Side-chain changes in a nanobody against an XRE-family regulator

The site on this target, a Granulicella transcriptional regulator with an XRE-family helix-turn-helix domain, poses a mixed chemical problem. Its helices present nonpolar Phe43, Ile67 and Leu70 alongside charged Arg41, Glu42 and Glu66, with a loop from Gly44 to Asn46 nearby. A binder must cover the nonpolar surface without leaving polar groups unpaired. All structures and binding outcomes here are computed, not measured.

Target sequence: MNDLRKRNSHAKPHQDVSTRFGQRIKELRTQRNLTQVGMAREFGINRSYISQLERGRKSVSLNTIEILALGLKLSIAELLSGI

Starting nanobody: QVQLQESGGGVVGPGGSLRLACAFSGRLSSRYVLAWFRQTPGEERDFVAAIHWRIDITSYGDFVEGRFTITRDNAKNTVNLQMNFLKPEDTADYYCAAWELGRGARGYDYWGQGTQVTVSS

The predicted pose of the binder on its target:
Amino acid sequence: MNDLRKRNSHAKPHQDVSTRFGQRIKELRTQRNLTQVGMAREFGINRSYISQLERGRKSVSLNTIEILALGLKLSIAELLSGI
Amino acid sequence: QVQLQESGGGVVGPGGSLRLACAFSGRLSSRYVLAWFRQTPGEERDFVAAIHWRIDITSYGDFVEGRFTITRDNAKNTVNLQMNFLKPEDTADYYCAAWELGRGARGYDYWGQGTQVTVSS
Repeated sequence: MNDLRKRNSHAKPHQDVSTRFGQRIKELRTQRNLTQVGMAREFGINRSYISQLERGRKSVSLNTIEILALGLKLSIAELLSGI
Repeated sequence: QVQLQESGGGVVGPGGSLRLACAFSGRLSSRYVLAWFRQTPGEERDFVAAIHWRIDITSYGDFVEGRFTITRDNAKNTVNLQMNFLKPEDTADYYCAAWELGRGARGYDYWGQGTQVTVSS
């Protein structure tokens, strides 16, 4: 009970969804021992796009989300989990 | 099973244009990517361009610099590479490849035999 204000005041400002998604993608990529170049080649997307996406600089389309999920062997729900 | 066959290679002067075609057999799901790679003797294959078979997403190698355009014709089972403003450094064997997303690190499932592009003055 005494931590209710601390939890609210201690919580880091919520990062925007693009930043949180980019961090999720970087985590998933590195867990699979993929470089950005390797992921770009396997998934058929630009390496520069992957770099900017991981930095939170892209608003991704549903088509891009589907490509990422398929390439990572996840459902879209699993890809977005915890965001 | 998918079989790929390239065509459209040839000899052209600097600044010229060529259109490569990749015809394939079989039925591809939305999970497939088709791509062009190129190779000079003694070097690894270099990525040129990719297009998703059902999803409207394309990608290009950095050296392309807007000079090439990859397109597809789902009804004709073809993927094309329009190459403009060709330079001597574009001289290579050009290969069509296809793979299914989610196959892991194995990479490219199918390759054609290649078509030679020579840019010379």

Numbering runs sequentially along each chain rather than by an antibody scheme. Each round alters the binder, starting from the best design so far.

Round 1. Carrying Arg31 to Gln, Asp56 to Gly and Gly102 to Glu, the binder is predicted to bind far worse than the starting design. No reliable pose emerges. Arg31 in CDR1 originally rests on target Leu70, and Gly102 in CDR3 grazes the same region, so lost packing or crowding may contribute. Asp56 has no steady contact.

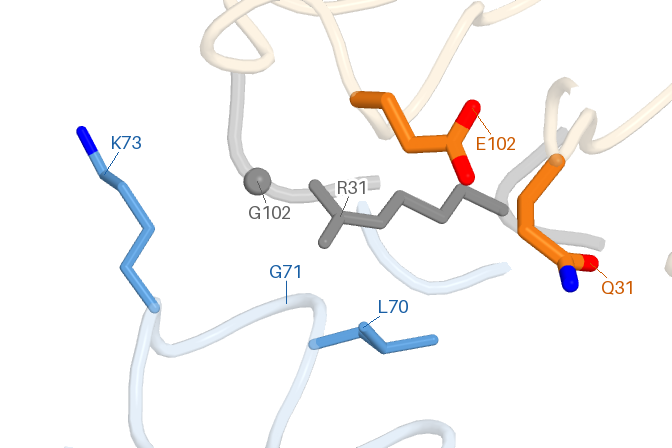
Gly102 to Glu and Arg31 to Gln, overlaid on the earlier pose by target Leu70, Gly71 and Lys73, with old side chains gray, new ones orange and the target blue. Only one of the repeated predictions is pictured each time, with dashes for its possible hydrogen bonds; the text counts only contacts that most of the models share.

Round 2. Changing Ser30 to Asp and His52 to Asn greatly impairs predicted binding, leaving no dependable pose. His52 in CDR2 originally hydrogen-bonds to the backbone of target Phe43 and Gly44 and lies against Ile67, whereas Ser30 has no stable contact. The two effects cannot be separated.

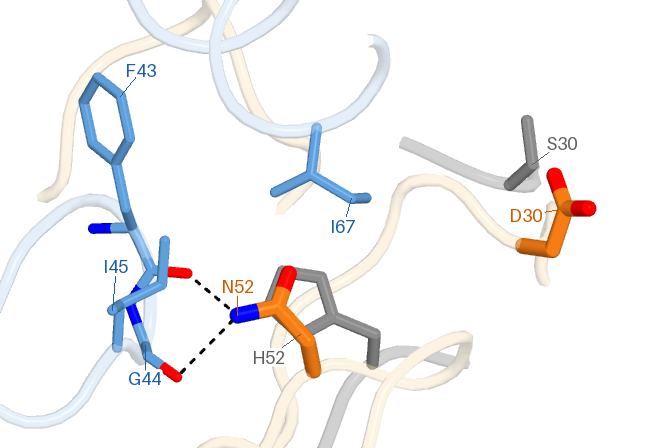
His52 to Asn and Ser30 to Asp, with target Phe43, Gly44, Ile45 and Ile67.

Round 3. With Ile57 to Lys and Gly102 to Phe, modelled binding is far looser, and the binder cannot be placed reliably. Lysine puts a charge where CDR2 covered target Ile67, and phenylalanine adds bulk near target Leu70. Either could be costly.

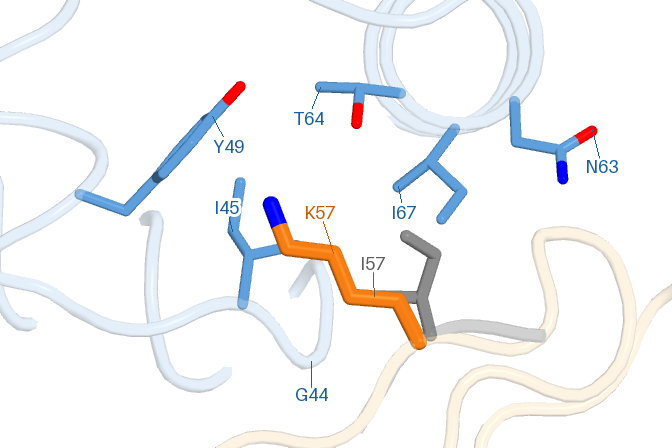
Ile57 to Lys, overlaid on the earlier pose near target Ile45, Tyr49 and Ile67.

Round 4. Introducing Ile55 to Ser and Gly102 to Ala sharply weakens predicted binding. The pose is again unresolved. Serine is probably too small and polar to reproduce the packing of Ile55 on target Asn63 and Ile67, although position 102 may not tolerate even a methyl group.

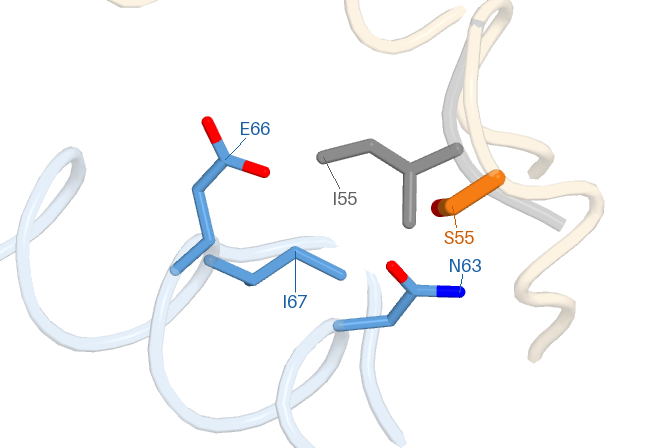
Ile55 to Ser, overlaid on the earlier pose near target Asn63, Glu66 and Ile67.

Round 5. The computed effect of His52 to Asn, Ile57 to Gln and Ala105 to Ser is stronger binding, and all three carry forward. Asn52 preserves hydrogen bonds to the target's Phe43 and Gly44 backbone. Gln57 leaves target Ile67 for Ile45 and Tyr49 and bonds to the Asn46 backbone, a role suited to an amide on a flexible stem. Ser105 only brushes the target. Binder Arg54 gains a salt bridge to target Glu66, while binder Tyr60 loses its bond to Asn46. Round 2 may therefore reflect Asp30, or Asn52 lacking these partners.

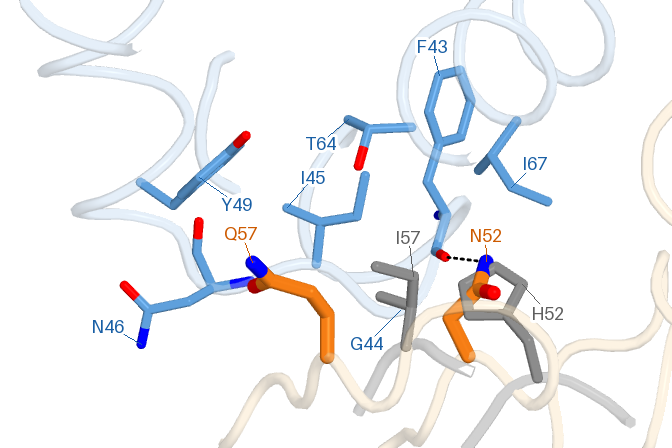
His52 to Asn and Ile57 to Gln, with target Phe43 to Asn46, Tyr49 and Ile67.

Round 6. The variant with Ser59 to Arg and Gly102 to Thr is predicted to bind much less strongly than the round 5 design. It adopts a different pose, with Arg59 reaching target Ile45 and Thr64 where serine sat against Ala40. Thr102 loses the backbone hydrogen bond that glycine now makes to target Leu70, perhaps because a branched residue restricts the loop.

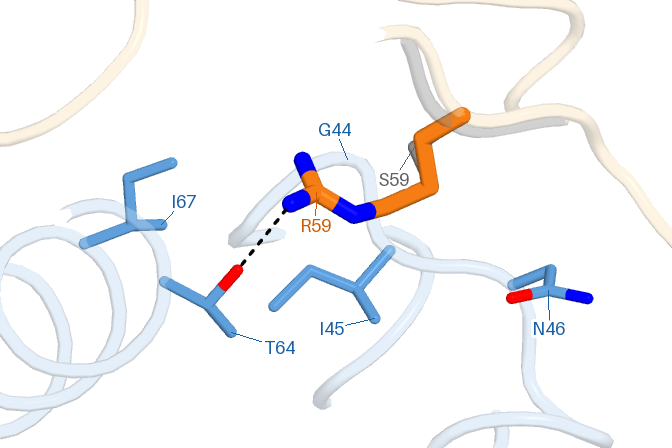
Ser59 to Arg near target Ile45 and Thr64, with the old binder overlaid on the new pose.

Round 7. Carrying Val33 to His and Trp99 to Gly, the binder is impaired in predicted binding. His33 keeps valine's contact with target Phe43 and adds a bond to the Glu42 backbone. Gly99, however, loses tryptophan's packing and hydrogen bond at Glu42, and the histidine may not make up for this.

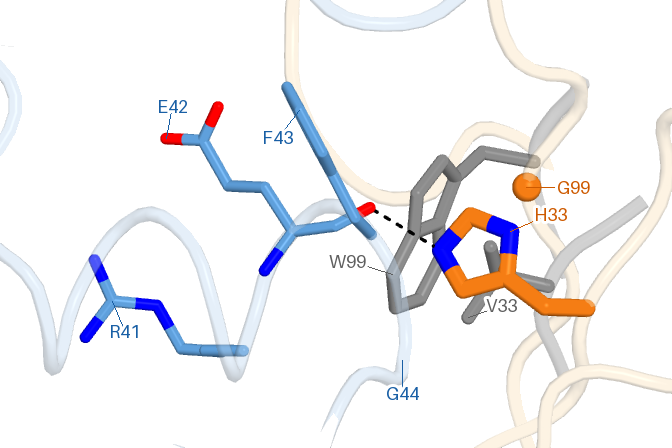
Val33 to His and Trp99 to Gly, with target Arg41 to Gly44.

Round 8. Changing Arg31 to Ser and Ser59 to Lys severely impairs modelled binding, and no credible pose remains. Serine probably cannot reach target Leu70 as arginine does. As in round 6, a long cation also replaces the small residue beside target Ala40, where space may be limited.

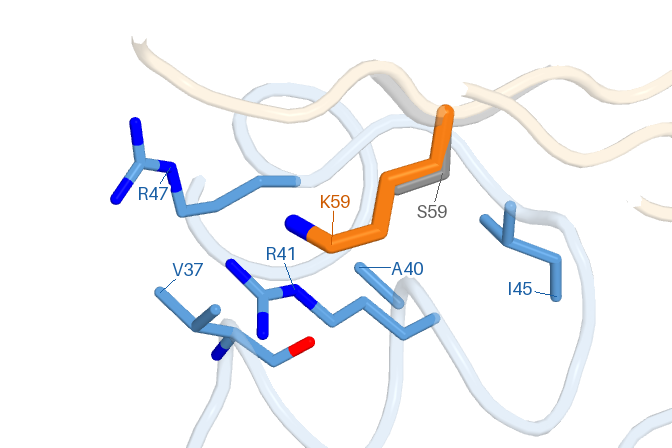
Ser59 to Lys, overlaid on the earlier pose near target Ala40, Arg41 and Arg47.

Round 9. With Val33 to Ile and Gln57 to Phe, predicted binding is looser. Phe57 lies against target Ile45, Thr64 and Ile67 but cannot supply glutamine's hydrogen bond, while Ile33 extends from target Phe43 to Gly44. The pose shifts, and binder Asn52 loses its bond to the Phe43 backbone.

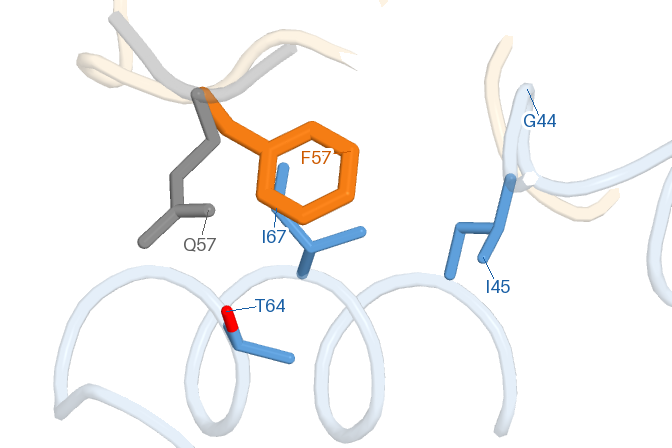
Gln57 to Phe near target Ile45, Thr64 and Ile67, with the old binder overlaid on the new pose.

Round 10. Introducing Leu101 to Gln and Gly102 to Arg greatly weakens computed binding. Leu101 in CDR3 spans target Phe43, Ile67 and Gly71, whereas polar glutamine retains only Ile67. Arg102 forfeits the backbone bond to target Leu70. Binder Trp99 takes up contacts on this patch, apparently without compensating.

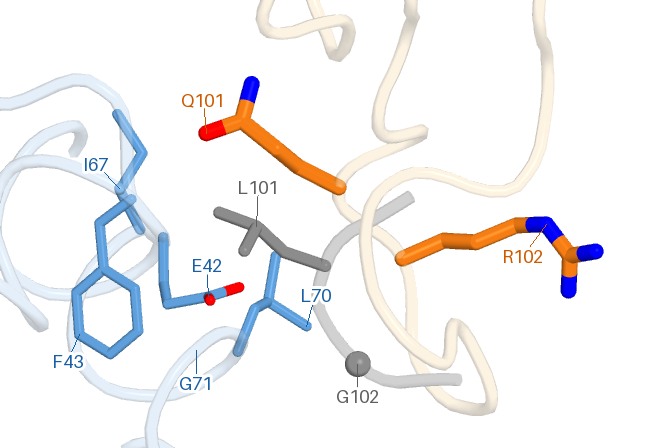
Leu101 to Gln and Gly102 to Arg, with target Phe43, Ile67, Leu70 and Gly71.

Round 11. The predicted effect of Ala50 to Asp, Ile51 to Phe and Gln57 to His is far weaker binding. No pose can be trusted. Positions 50 and 51 in CDR2 originally just skim target Gly44, so added charge or bulk may fit poorly. Histidine may also miss glutamine's bond to the target's Asn46 backbone.

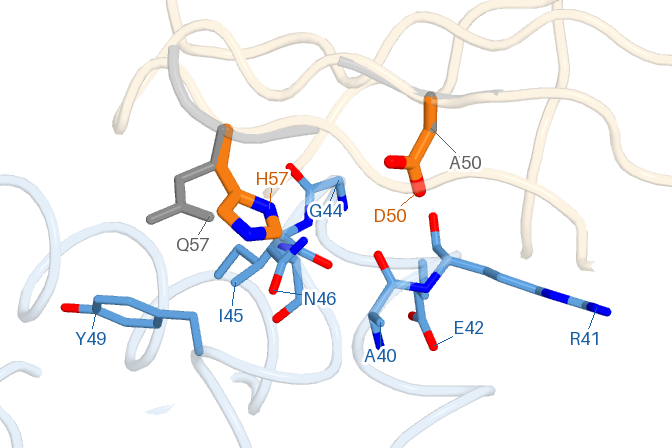
Gln57 to His and Ala50 to Asp, overlaid on the earlier pose near target Arg41, Gly44 and Asn46.

Round 12. The variant with Gln57 to Phe and Ser105 to Ala is predicted to bind about as strongly as the round 5 design, which is retained. The pose shifts, and Phe57 again trades a hydrogen bond for packing on target Thr64 and Ile67. Ala105 only grazes target Glu42. The loss in round 9 may thus stem from Ile33, unless Ala105 compensates here.

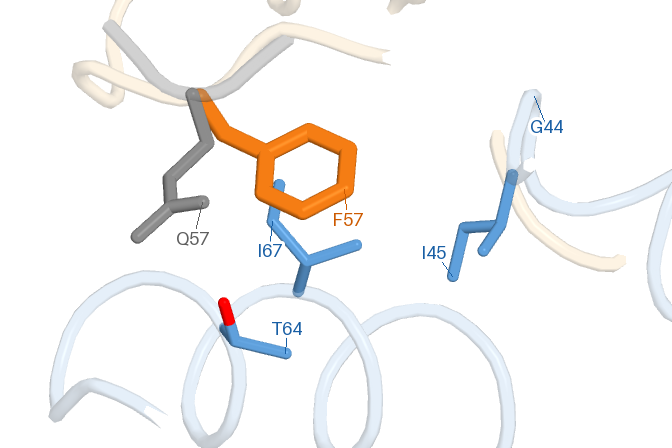
Gln57 to Phe near target Ile45, Thr64 and Ile67, with the old binder overlaid on the new pose.

Round 13. Carrying Leu28 to Ile and Trp99 to Arg, the binder improves in predicted binding and becomes the best design so far. Neither residue at position 28 steadily touches the target. Arg99 keeps the hydrogen bond to the target's Glu42 backbone, which glycine lost, and binder Arg106 gains a salt bridge to Glu42. A cationic CDR3 plausibly suits this acidic spot.

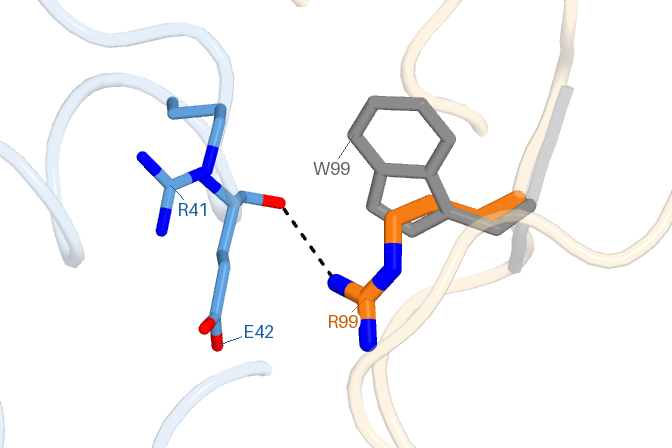
Trp99 to Arg, with target Arg41 and Glu42.

Round 14. Changing Ala50 to Leu and Tyr108 to Met greatly impairs predicted binding. Leu50 presses on target Arg41 and Gly44, but Met108 in CDR3 cannot replace tyrosine's hydrogen bond to the Arg41 backbone. Binder Val33 and Asn52 also lose packing on target Phe43 and Ile67, respectively, suggesting a disturbed fit.

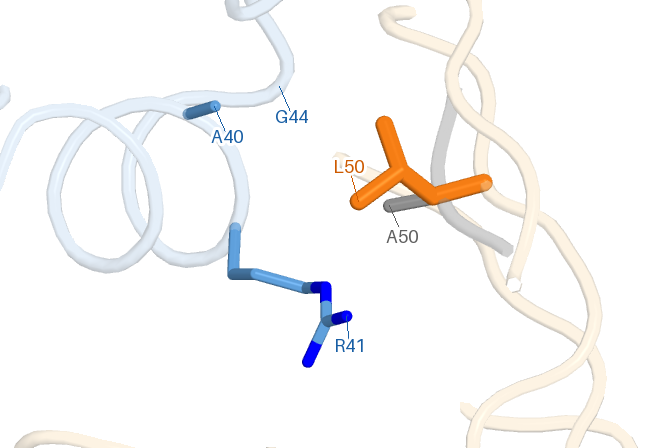
Ala50 to Leu, with target Ala40, Arg41 and Gly44.

Round 15. With Asn52 to Asp, Leu101 to Met and Tyr108 to Glu, modelled binding is far looser, with no convincing pose. Unlike asparagine and tyrosine, these carboxylates cannot donate hydrogen bonds to the target's backbone carbonyls, and its Glu42 may repel them. Methionine's effect on the nonpolar patch is unknown.

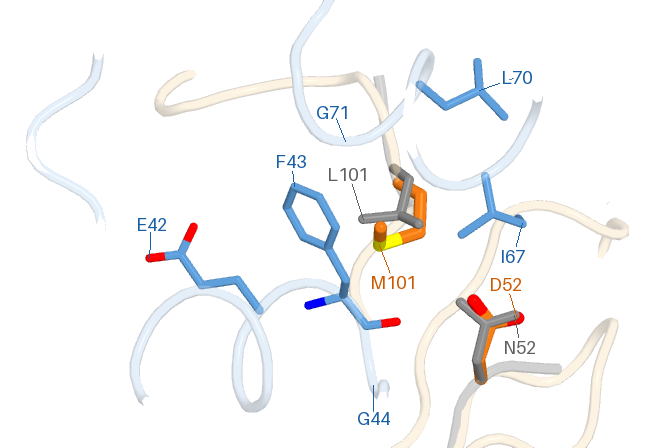
Leu101 to Met and Asn52 to Asp, overlaid on the earlier pose near target Phe43, Ile67 and Leu70.

Round 16. Introducing Ile51 to Tyr and Gln57 to Trp markedly weakens predicted binding. Trp57 still meets target Ile45 and Tyr49 but lacks the bond to the Asn46 backbone, and binder Ile55 loses contact with target Ile67. Tyr51 has no lasting contact, where isoleucine grazed target Gly44.

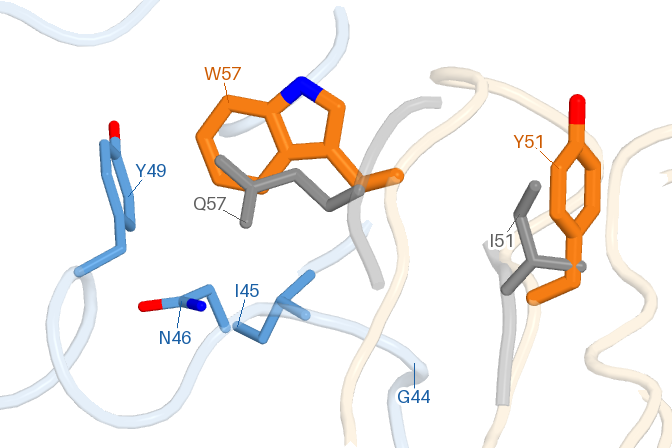
Gln57 to Trp and Ile51 to Tyr, with target Gly44 to Asn46 and Tyr49.

Round 17. The computed effect of Ile51 to Tyr and Trp53 to Leu is stronger binding than in round 13, and both carry forward. Neither new CDR2 residue steadily touches the target, so contacts do not explain the gain. Since Tyr51 is tolerated here, Trp57 is the likelier liability in round 16.

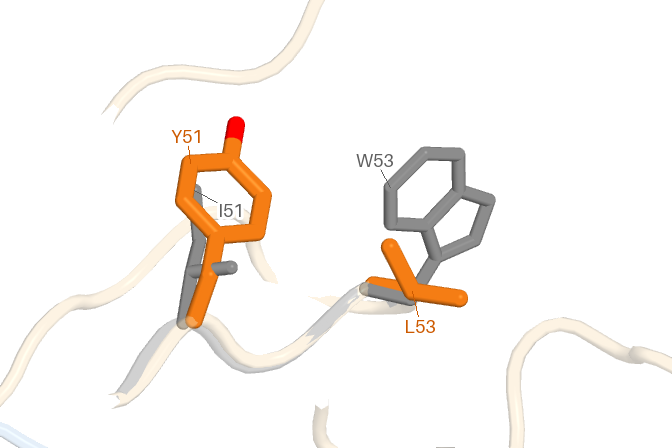
Ile51 to Tyr and Trp53 to Leu, with no target residue close enough to draw.

Round 18. The variant with Leu101 to Tyr, Gly104 to Leu and Arg106 to Gln is predicted to bind much less strongly. Tyr101 adds bonds to the target's Glu42 and Phe43 backbone but leaves Gly71. Leu104 loses glycine's backbone bond to target Lys73, and Gln106 loses arginine's contacts with target Arg32 and Glu42. Binder Gly102 also releases target Leu70, suggesting that CDR3 seats less well.

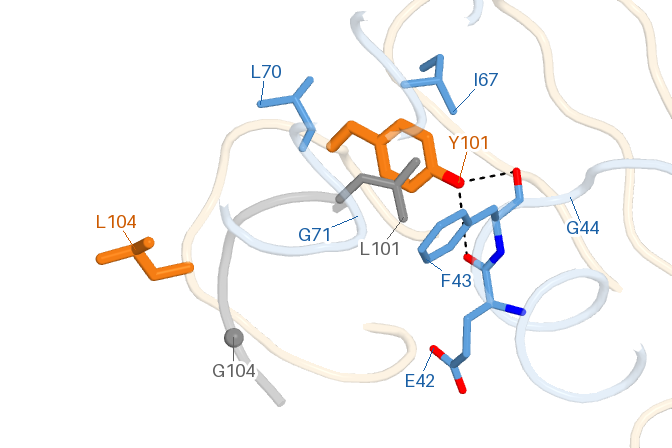
Leu101 to Tyr and Gly104 to Leu, with target Glu42, Phe43, Ile67, Leu70 and Gly71.

The round 17 design is the best overall, with a confidently modelled interface and far better predicted binding than the start. It carries Ile28, Tyr51, Asn52, Leu53, Gln57, Arg99 and Ser105.

Final nanobody: QVQLQESGGGVVGPGGSLRLACAFSGRISSRYVLAWFRQTPGEERDFVAAYNLRIDQTSYGDFVEGRFTITRDNAKNTVNLQMNFLKPEDTADYYCAARELGRGSRGYDYWGQGTQVTVSS

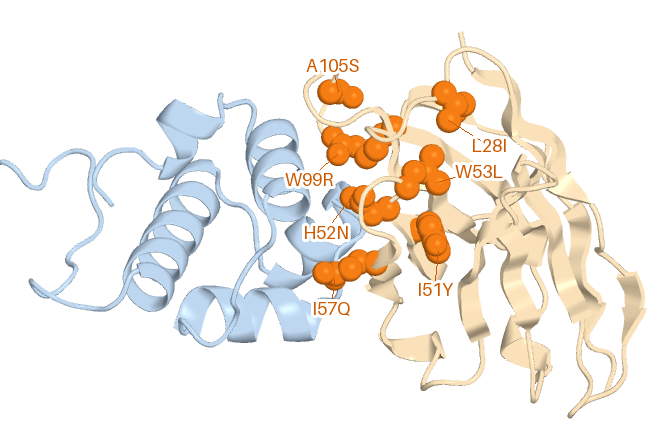
The final complex, with the target pale blue, the binder pale orange and side chains that differ from the start as orange spheres.

The predictions favor aliphatic cover for the target's Phe43, Ile67 and Leu70, supplied by binder Val33, Ile55, Leu101 and the stem of Arg31. Around that patch they favor hydrogen bonds to target backbone, from Asn52 to Phe43, Gln57 to Asn46, Arg99 to Glu42 and Tyr108 to Arg41, although Phe57 can give comparable results. Binder Arg54 and Arg106 suit the target's acidic Glu66 and Glu42.

The predictions also favor small residues at binder positions 50 and 59 and glycine at 102 and 104, where the backbone itself bonds to the target. They disfavor carboxylates in place of hydrogen-bond donors, polar replacements at 55 or 101, and tryptophan at 57. Every variant combines changes, so these preferences remain inferences.